Mutations in a minibinder against a DUF2521 domain-containing protein

The target was a DUF2521 domain-containing protein from Aeribacillus.

Target sequence: MNVITDFNERRQEKKLLTERKMLKDLPIRKLKNMIDEWFNPFFQKRFHKTAMEEECVHSAIESFLLGAAYSRFGYYGESMEQANTRCIQEEQELINNLFDNILYLARESNDDFVMESIYLTCQHFIHYWWEEGFLAGKKRYKLKL

Starting binder sequence: MSESEQTVLSLMDEFRDLRDDGDGDSREARRLIARSFLFVSRYADSDDPDFRDLLRELREYAIDFHIELNSN

This is the structural model for those sequences.
Amino acid sequence: MNVITDFNERRQEKKLLTERKMLKDLPIRKLKNMIDEWFNPFFQKRFHKTAMEEECVHSAIESFLLGAAYSRFGYYGESMEQANTRCIQEEQELINNLFDNILYLARESNDDFVMESIYLTCQHFIHYWWEEGFLAGKKRYKLKL
Amino acid sequence: MSESEQTVLSLMDEFRDLRDDGDGDSREARRLIARSFLFVSRYADSDDPDFRDLLRELREYAIDFHIELNSN
């Protein structure tokens, strides 16, 4: 048995167990309420509202887990902002992906001049859930010590 | 059995179908996970303990599927 391979397998198993525990604590009611409050104004006509909700949930899950993955730096003394700079490219990709999907889904309900409002909403939404994951992950990391 | 309980069972069957398919569409899987979380959030304050147990089971199933989907 290769010791390095066994170590990597144990590390991966622990990562998956941690992600499972993080998702069990995802505040899904808050998530649903935020989607309704922040994104429903762009979808006042009923078309694509279900698809919008599904995209928002998926993106929030990914952002929450990304924040949790970087929470150890906060436990060891970095500010949330410092830890966020370590994954700013990954967070930006989540923002861009959500923006592209929401803009496409909302095209029949709004005109093009609301594009900036949609982008800022996606940016704040992704960052909010990143912070939620970071804080929840930091709390879990503290308790494991 | 209420329409809400039938919806839970139908969602769980969809997860089983995707798992049994073997080459499941990851986009379809992600949508099913999101639909399940949204459904659980919608009925989270139910008074019925049997329905709450079903909602918990659905949530656990969706979490497990998400982990499996992203573990490769």

All structures, and the effect of each mutation on binding, came from computational prediction rather than measurement.

The first variant was p.Arg35Ile, in the binder's second helix, where arginine rested against target Glu54. Introduced into this binder, it was a large setback for predicted binding. Isoleucine only grazed Glu54, although binder Arg30 gained a salt bridge to target Glu55. A long, positive side chain probably suited this acidic patch better.

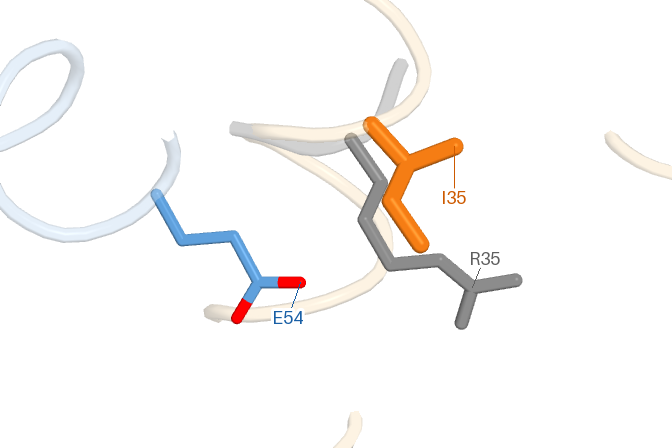
Close-up of p.Arg35Ile and target Glu54, with the old side chain gray, the new one orange and the target blue. Each close-up shows one of several predicted models, with close polar atoms joined by dashes; the text goes by what most predictions agree on, which may be fewer bonds.

The pair p.Ser41Trp and p.Ala44Phe replaced a second-helix serine lying against target Ile28 and a loop alanine brushing target Arg29. Following these mutations, predicted binding was sharply reduced. The binder could not be placed reliably. The rings may have been too bulky, but neither could be blamed alone.

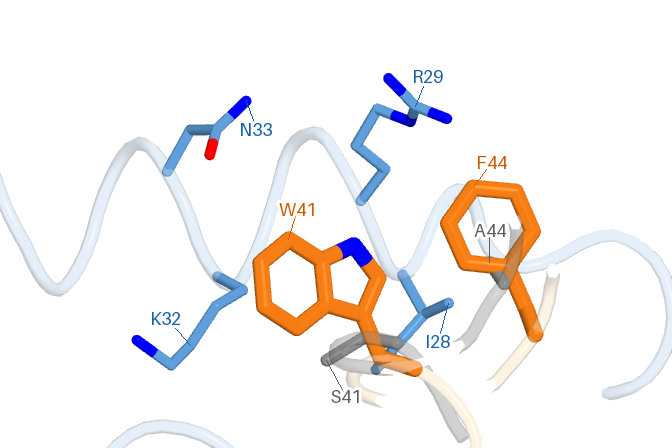
Close-up of p.Ser41Trp and p.Ala44Phe with target Ile28, Arg29, Lys32 and Asn33.

In the third helix, p.Ile67Pro replaced a side chain nestled against target Leu16, Glu19 and Arg20. On the predictions, this was a large loss for binding. Proline made no lasting contact and, lacking a backbone amide hydrogen, probably disturbed the helix too.

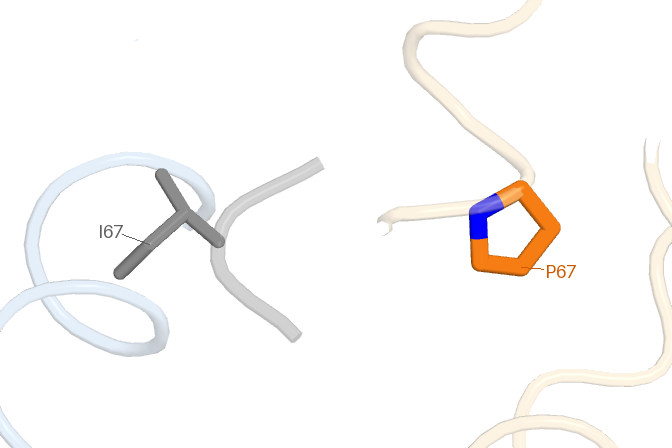
Close-up of p.Ile67Pro, with the old binder laid onto the new pose and no target residue near enough to draw.

The mutation p.Leu38Phe changed a second-helix leucine touching target Lys32, Glu53, Glu54 and Val57. Modelled engagement of the target waned steeply. Phenylalanine kept only Glu53 and Val57; binder Ser41 reached target Lys32, while binder His66 left target Leu23. A wholly nonpolar ring may have fitted these charged surroundings poorly.

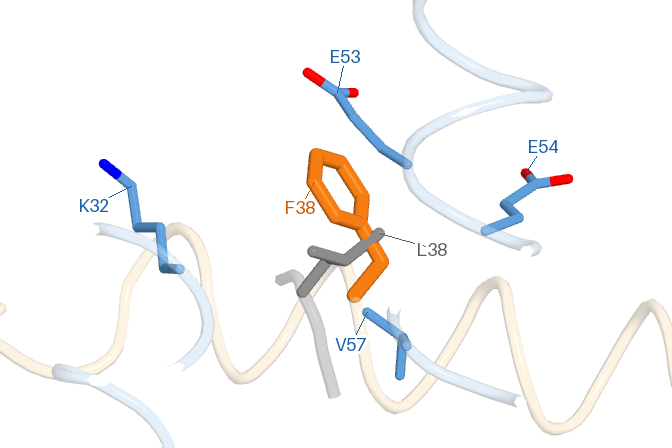
Close-up of p.Leu38Phe with target Lys32, Glu53, Glu54 and Val57.

Nearby, p.Val40Gly removed a side chain that leaned on target Ile28. It was a setback for predicted binding. Glycine had no stable contact, binder Phe37 left target Val57, and binder Arg59 lost its hydrogen bond to the backbone of target Lys24. A new salt bridge from binder Arg35 to target Glu54 apparently could not offset the lost packing.

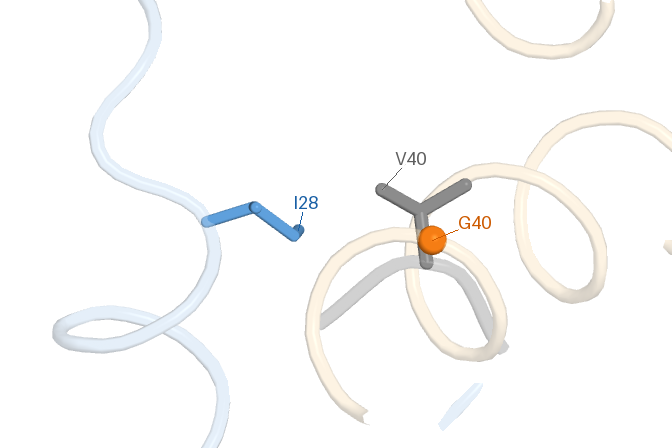
Close-up of p.Val40Gly with target Ile28.

Near the end of the third helix, p.Asn70Arg replaced an asparagine with no consistent target contact. Following it, predicted binding was enhanced, and the variant became the best design so far. Arginine formed salt bridges with target Glu19 and Glu62 and lay against Glu19 and Leu65. Reaching these acids probably outweighed the like charge of nearby target Lys15.

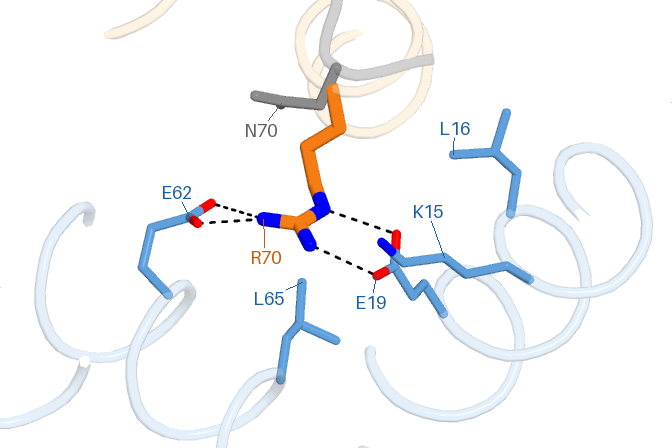
Close-up of p.Asn70Arg with target Lys15, Leu16, Glu19, Glu62 and Leu65.

On that background, p.Ala34Leu enlarged a second-helix residue facing target Glu54 and Val57. As modelled, it was a loss for binding. Leucine also reached target His58, but neighboring contacts were reshuffled: binder Arg31 left target Glu54 and binder Val40 left target Ile28, while others formed. The extra bulk probably shifted a closely seated helix.

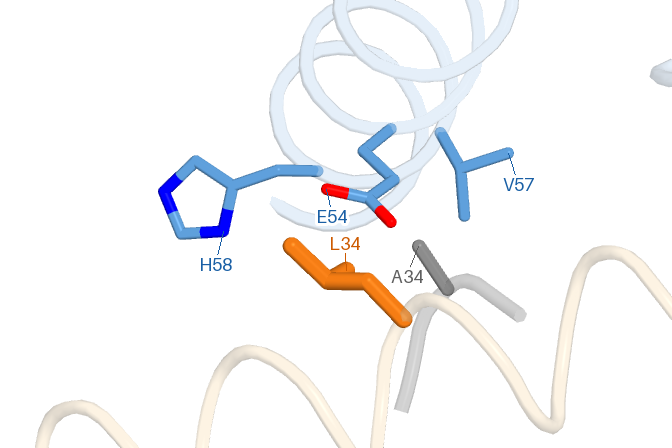
Close-up of p.Ala34Leu with target Glu54, Val57 and His58.

The mutation p.Ser41Gly removed the serine side chain beside target Ile28. Predicted engagement intensified, and the mutation joined Arg70 in the best design so far. Glycine only skimmed target Ile28, Arg29 and Lys32, but binder Arg30 gained a backbone hydrogen bond with target His58, which binder Ile33 now touched too. Arg70 lost its packing against target Glu19. Removing the side chain may have let the helix settle more favorably.

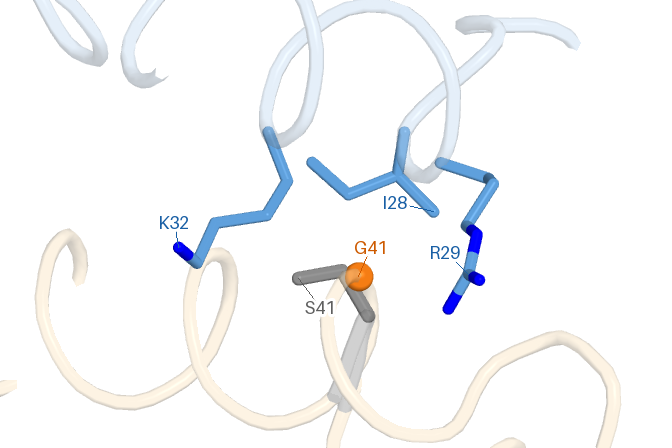
Close-up of p.Ser41Gly with target Ile28, Arg29 and Lys32.

Next, p.Leu38Asn replaced the leucine, which now sat against target Glu53 and Val57. Introduced into this design, it was a large setback for predicted binding. Asparagine made only glancing contact with those residues and target Lys32, and the newly gained His58 contacts disappeared. It was probably too small and polar to cover Val57.

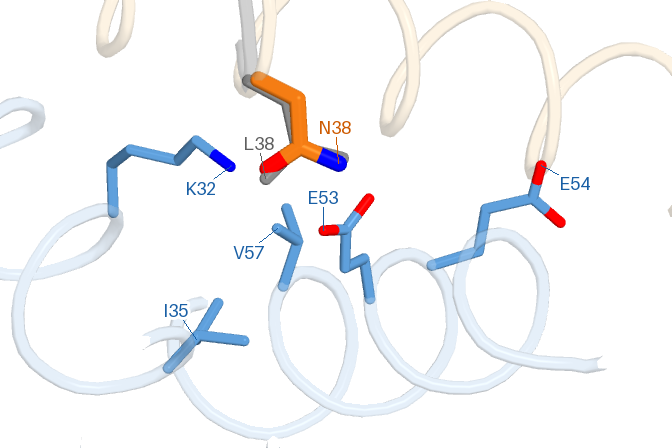
Close-up of p.Leu38Asn with target Lys32, Glu53 and Val57.

With p.Gly41Asp, a side chain returned where glycine had skimmed target Ile28, Arg29 and Lys32. Computed binding was reduced. Aspartate touched Ile28 and made a salt bridge and a backbone hydrogen bond with Arg29. However, binder Arg30 lost its salt bridge to target Glu55, and the recent His58 contacts were lost too. Space at position 41 seemed to matter more than charge pairing.

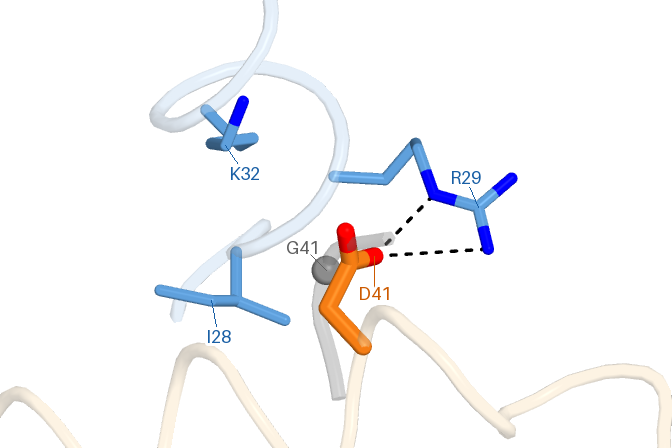
Close-up of p.Gly41Asp with target Ile28, Arg29 and Lys32.

In the third helix, p.Ile63Val shortened a residue touching target Arg20, Leu23 and Lys24. By prediction, it was a loss for binding. Valine no longer reached Lys24, and the recent His58 contacts again disappeared. Isoleucine's extra carbon probably helped cover the nonpolar stem of that lysine.

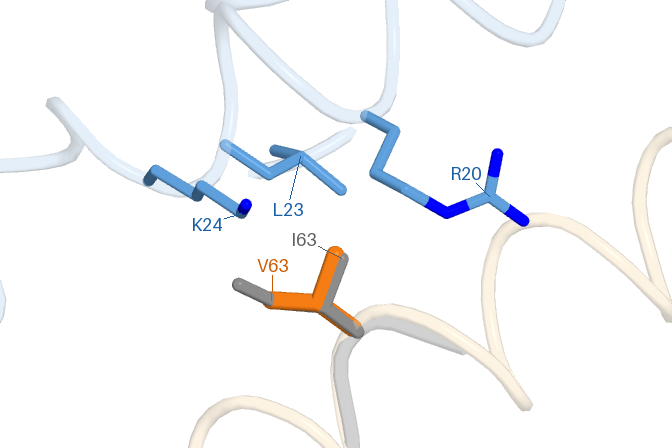
Close-up of p.Ile63Val with target Arg20, Leu23 and Lys24.

The mutation p.Leu38Tyr again replaced the leucine against target Glu53 and Val57. Modelled engagement persisted essentially unchanged, and leucine was kept. Tyrosine held both contacts, added target Lys32 and Ile35, and hydrogen-bonded to target Asp36 and Glu53. Its hydroxyl may explain why it was tolerated when phenylalanine, tried on an earlier background, was not. The recent His58 contacts vanished here too, so their loss alone did not explain the preceding setbacks.

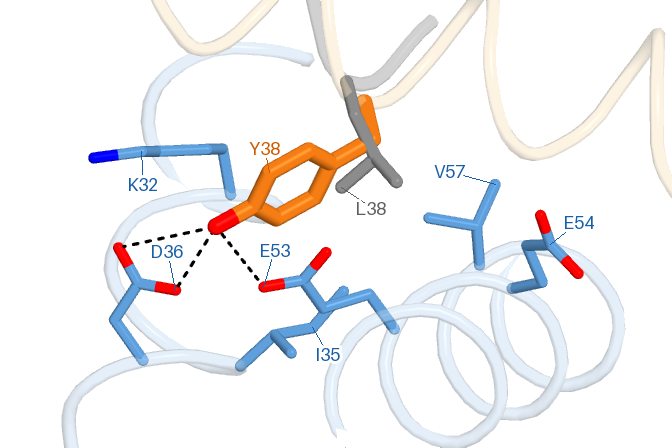
Close-up of p.Leu38Tyr with target Lys32, Ile35, Asp36, Glu53 and Val57.

The mutations p.Glu60Asp and p.His66Leu came together in the third helix. Glu60 had brushed target Lys24, while His66 had touched target Leu23 and Ile61 and hydrogen-bonded to target Glu62. The pair was an improvement for predicted binding, and both entered the best design so far. Asp60 still brushed Lys24, and Leu66 kept the nonpolar contacts without the hydrogen bond. Binder Arg59 settled against target Lys24 but lost hydrogen bonds to the backbone of target Leu23 and Leu26. Leucine plausibly suited the hydrophobic patch, but neither mutation was tried alone.

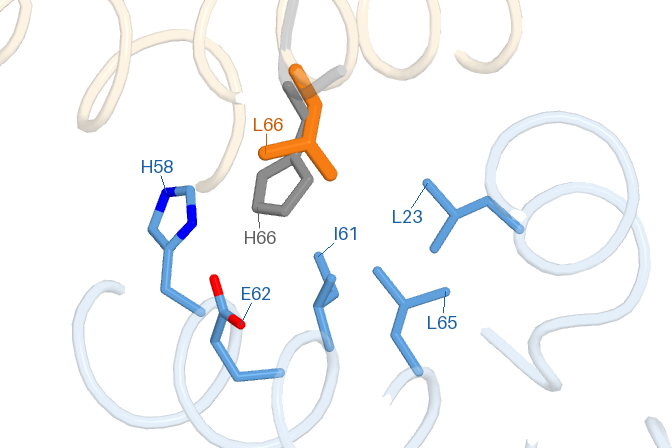
Close-up of p.His66Leu with target Leu23, His58, Ile61, Glu62 and Leu65.

In the loop after the second helix, p.Asp45Leu replaced an aspartate that lay against target Arg29 and formed a salt bridge with it. Following this mutation, predicted binding was greatly reduced. Leucine still touched Arg29, suggesting that the negative charge was what mattered.

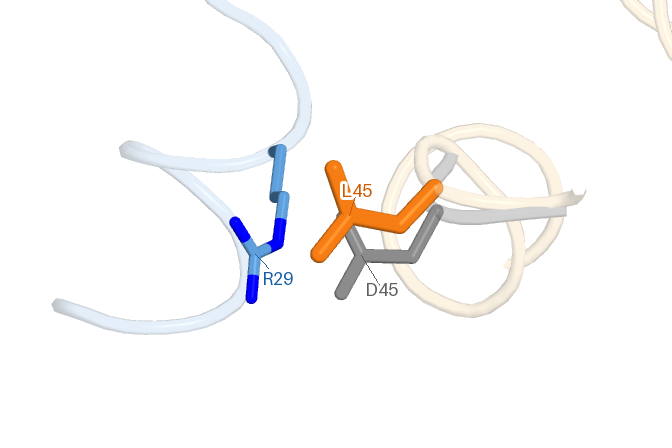
Close-up of p.Asp45Leu with target Arg29.

The mutation p.Arg42Lys changed a second-helix residue at the fringe of target Lys32. In the predictions it was a non-event for binding, and it was not retained. Lysine kept the same charge and faint contact, so little was likely to change.

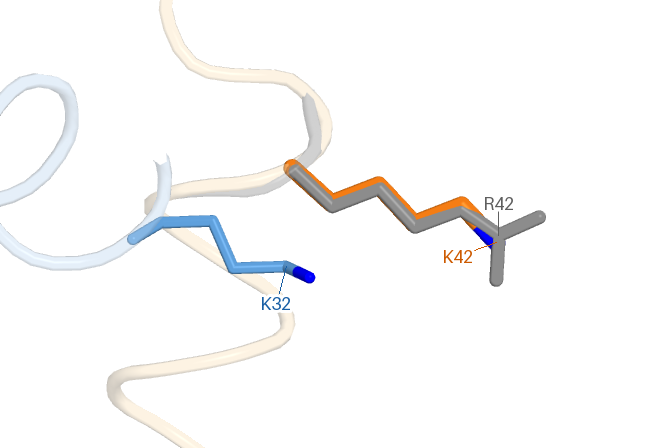
Close-up of p.Arg42Lys with target Lys32.

The pair p.Gly24Ala and p.Ser26Arg altered a binder loop and the start of the second helix, where neither residue had a persistent target contact. Predicted engagement stayed about the same, and neither mutation was kept. The new side chains also remained clear of the target, which probably explained the result.

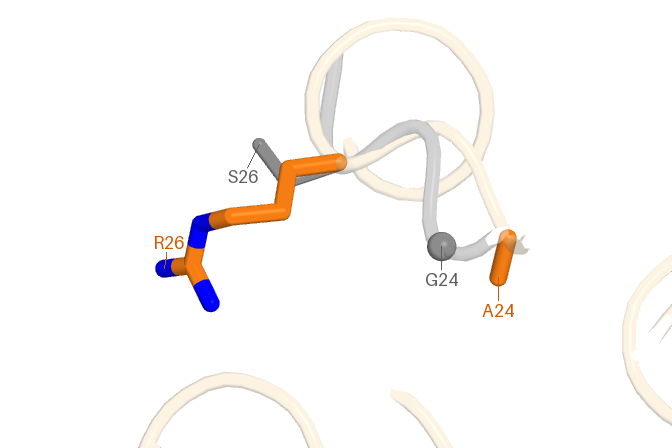
Close-up of p.Gly24Ala and p.Ser26Arg, with no target residue near enough to draw.

In the first helix, p.Asp17Ala replaced an aspartate that made no regular contact with the target. It was a neutral change for predicted binding and was not carried forward. Alanine made none either, consistent with a position outside the interface.

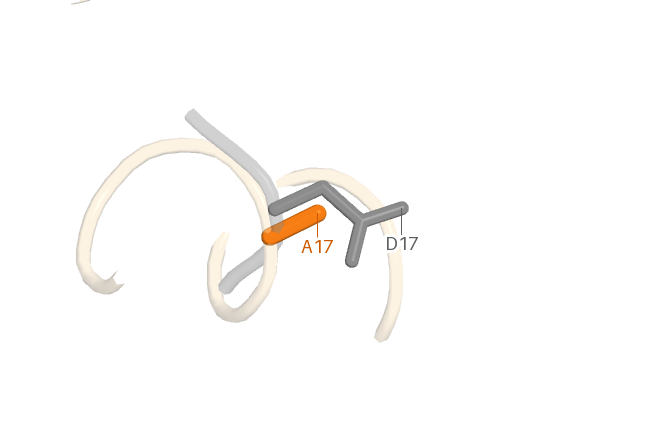
Close-up of p.Asp17Ala, with no target residue near enough to draw.

The best design overall carried p.Ser41Gly, p.Glu60Asp, p.His66Leu and p.Asn70Arg. It was predicted to bind far better than the starting design, with a confidently modelled interface.

Final binder sequence: MSESEQTVLSLMDEFRDLRDDGDGDSREARRLIARSFLFVGRYADSDDPDFRDLLRELRDYAIDFLIELRSN

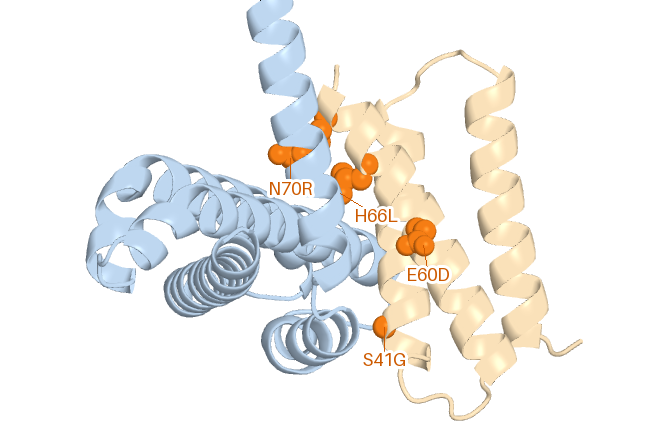
The final complex, with the target pale blue, the binder pale orange and side chains that differ from the start as orange spheres.

The predictions favored a closely fitted nonpolar surface on the binder's second and third helices. Binder Ala34, Phe37, Leu38 and Val40 together covered target Ile28, Val57 and Ile61, while binder Ile63, Leu66 and Ile67 covered target Leu16, Leu23 and the stems of neighboring charged residues. Position 34 did best small, position 41 as glycine, and position 38 as leucine or tyrosine.

Around that surface, the predictions favored complementary charges: binder Arg70 for target Glu19 and Glu62, binder Asp45 for target Arg29, and binder Arg35 near target Glu54. Salt bridges from binder Arg30 to target Glu55 and binder Asp64 to target Arg20 were also present, as was a hydrogen bond from binder Arg59 to the backbone of target Lys24, though these positions were never mutated. The changes to avoid were added bulk at binder positions 34 and 41, smaller side chains at 40 and 63, phenylalanine or asparagine at 38, proline at 67, and hydrophobic replacements for the charges at 35 and 45.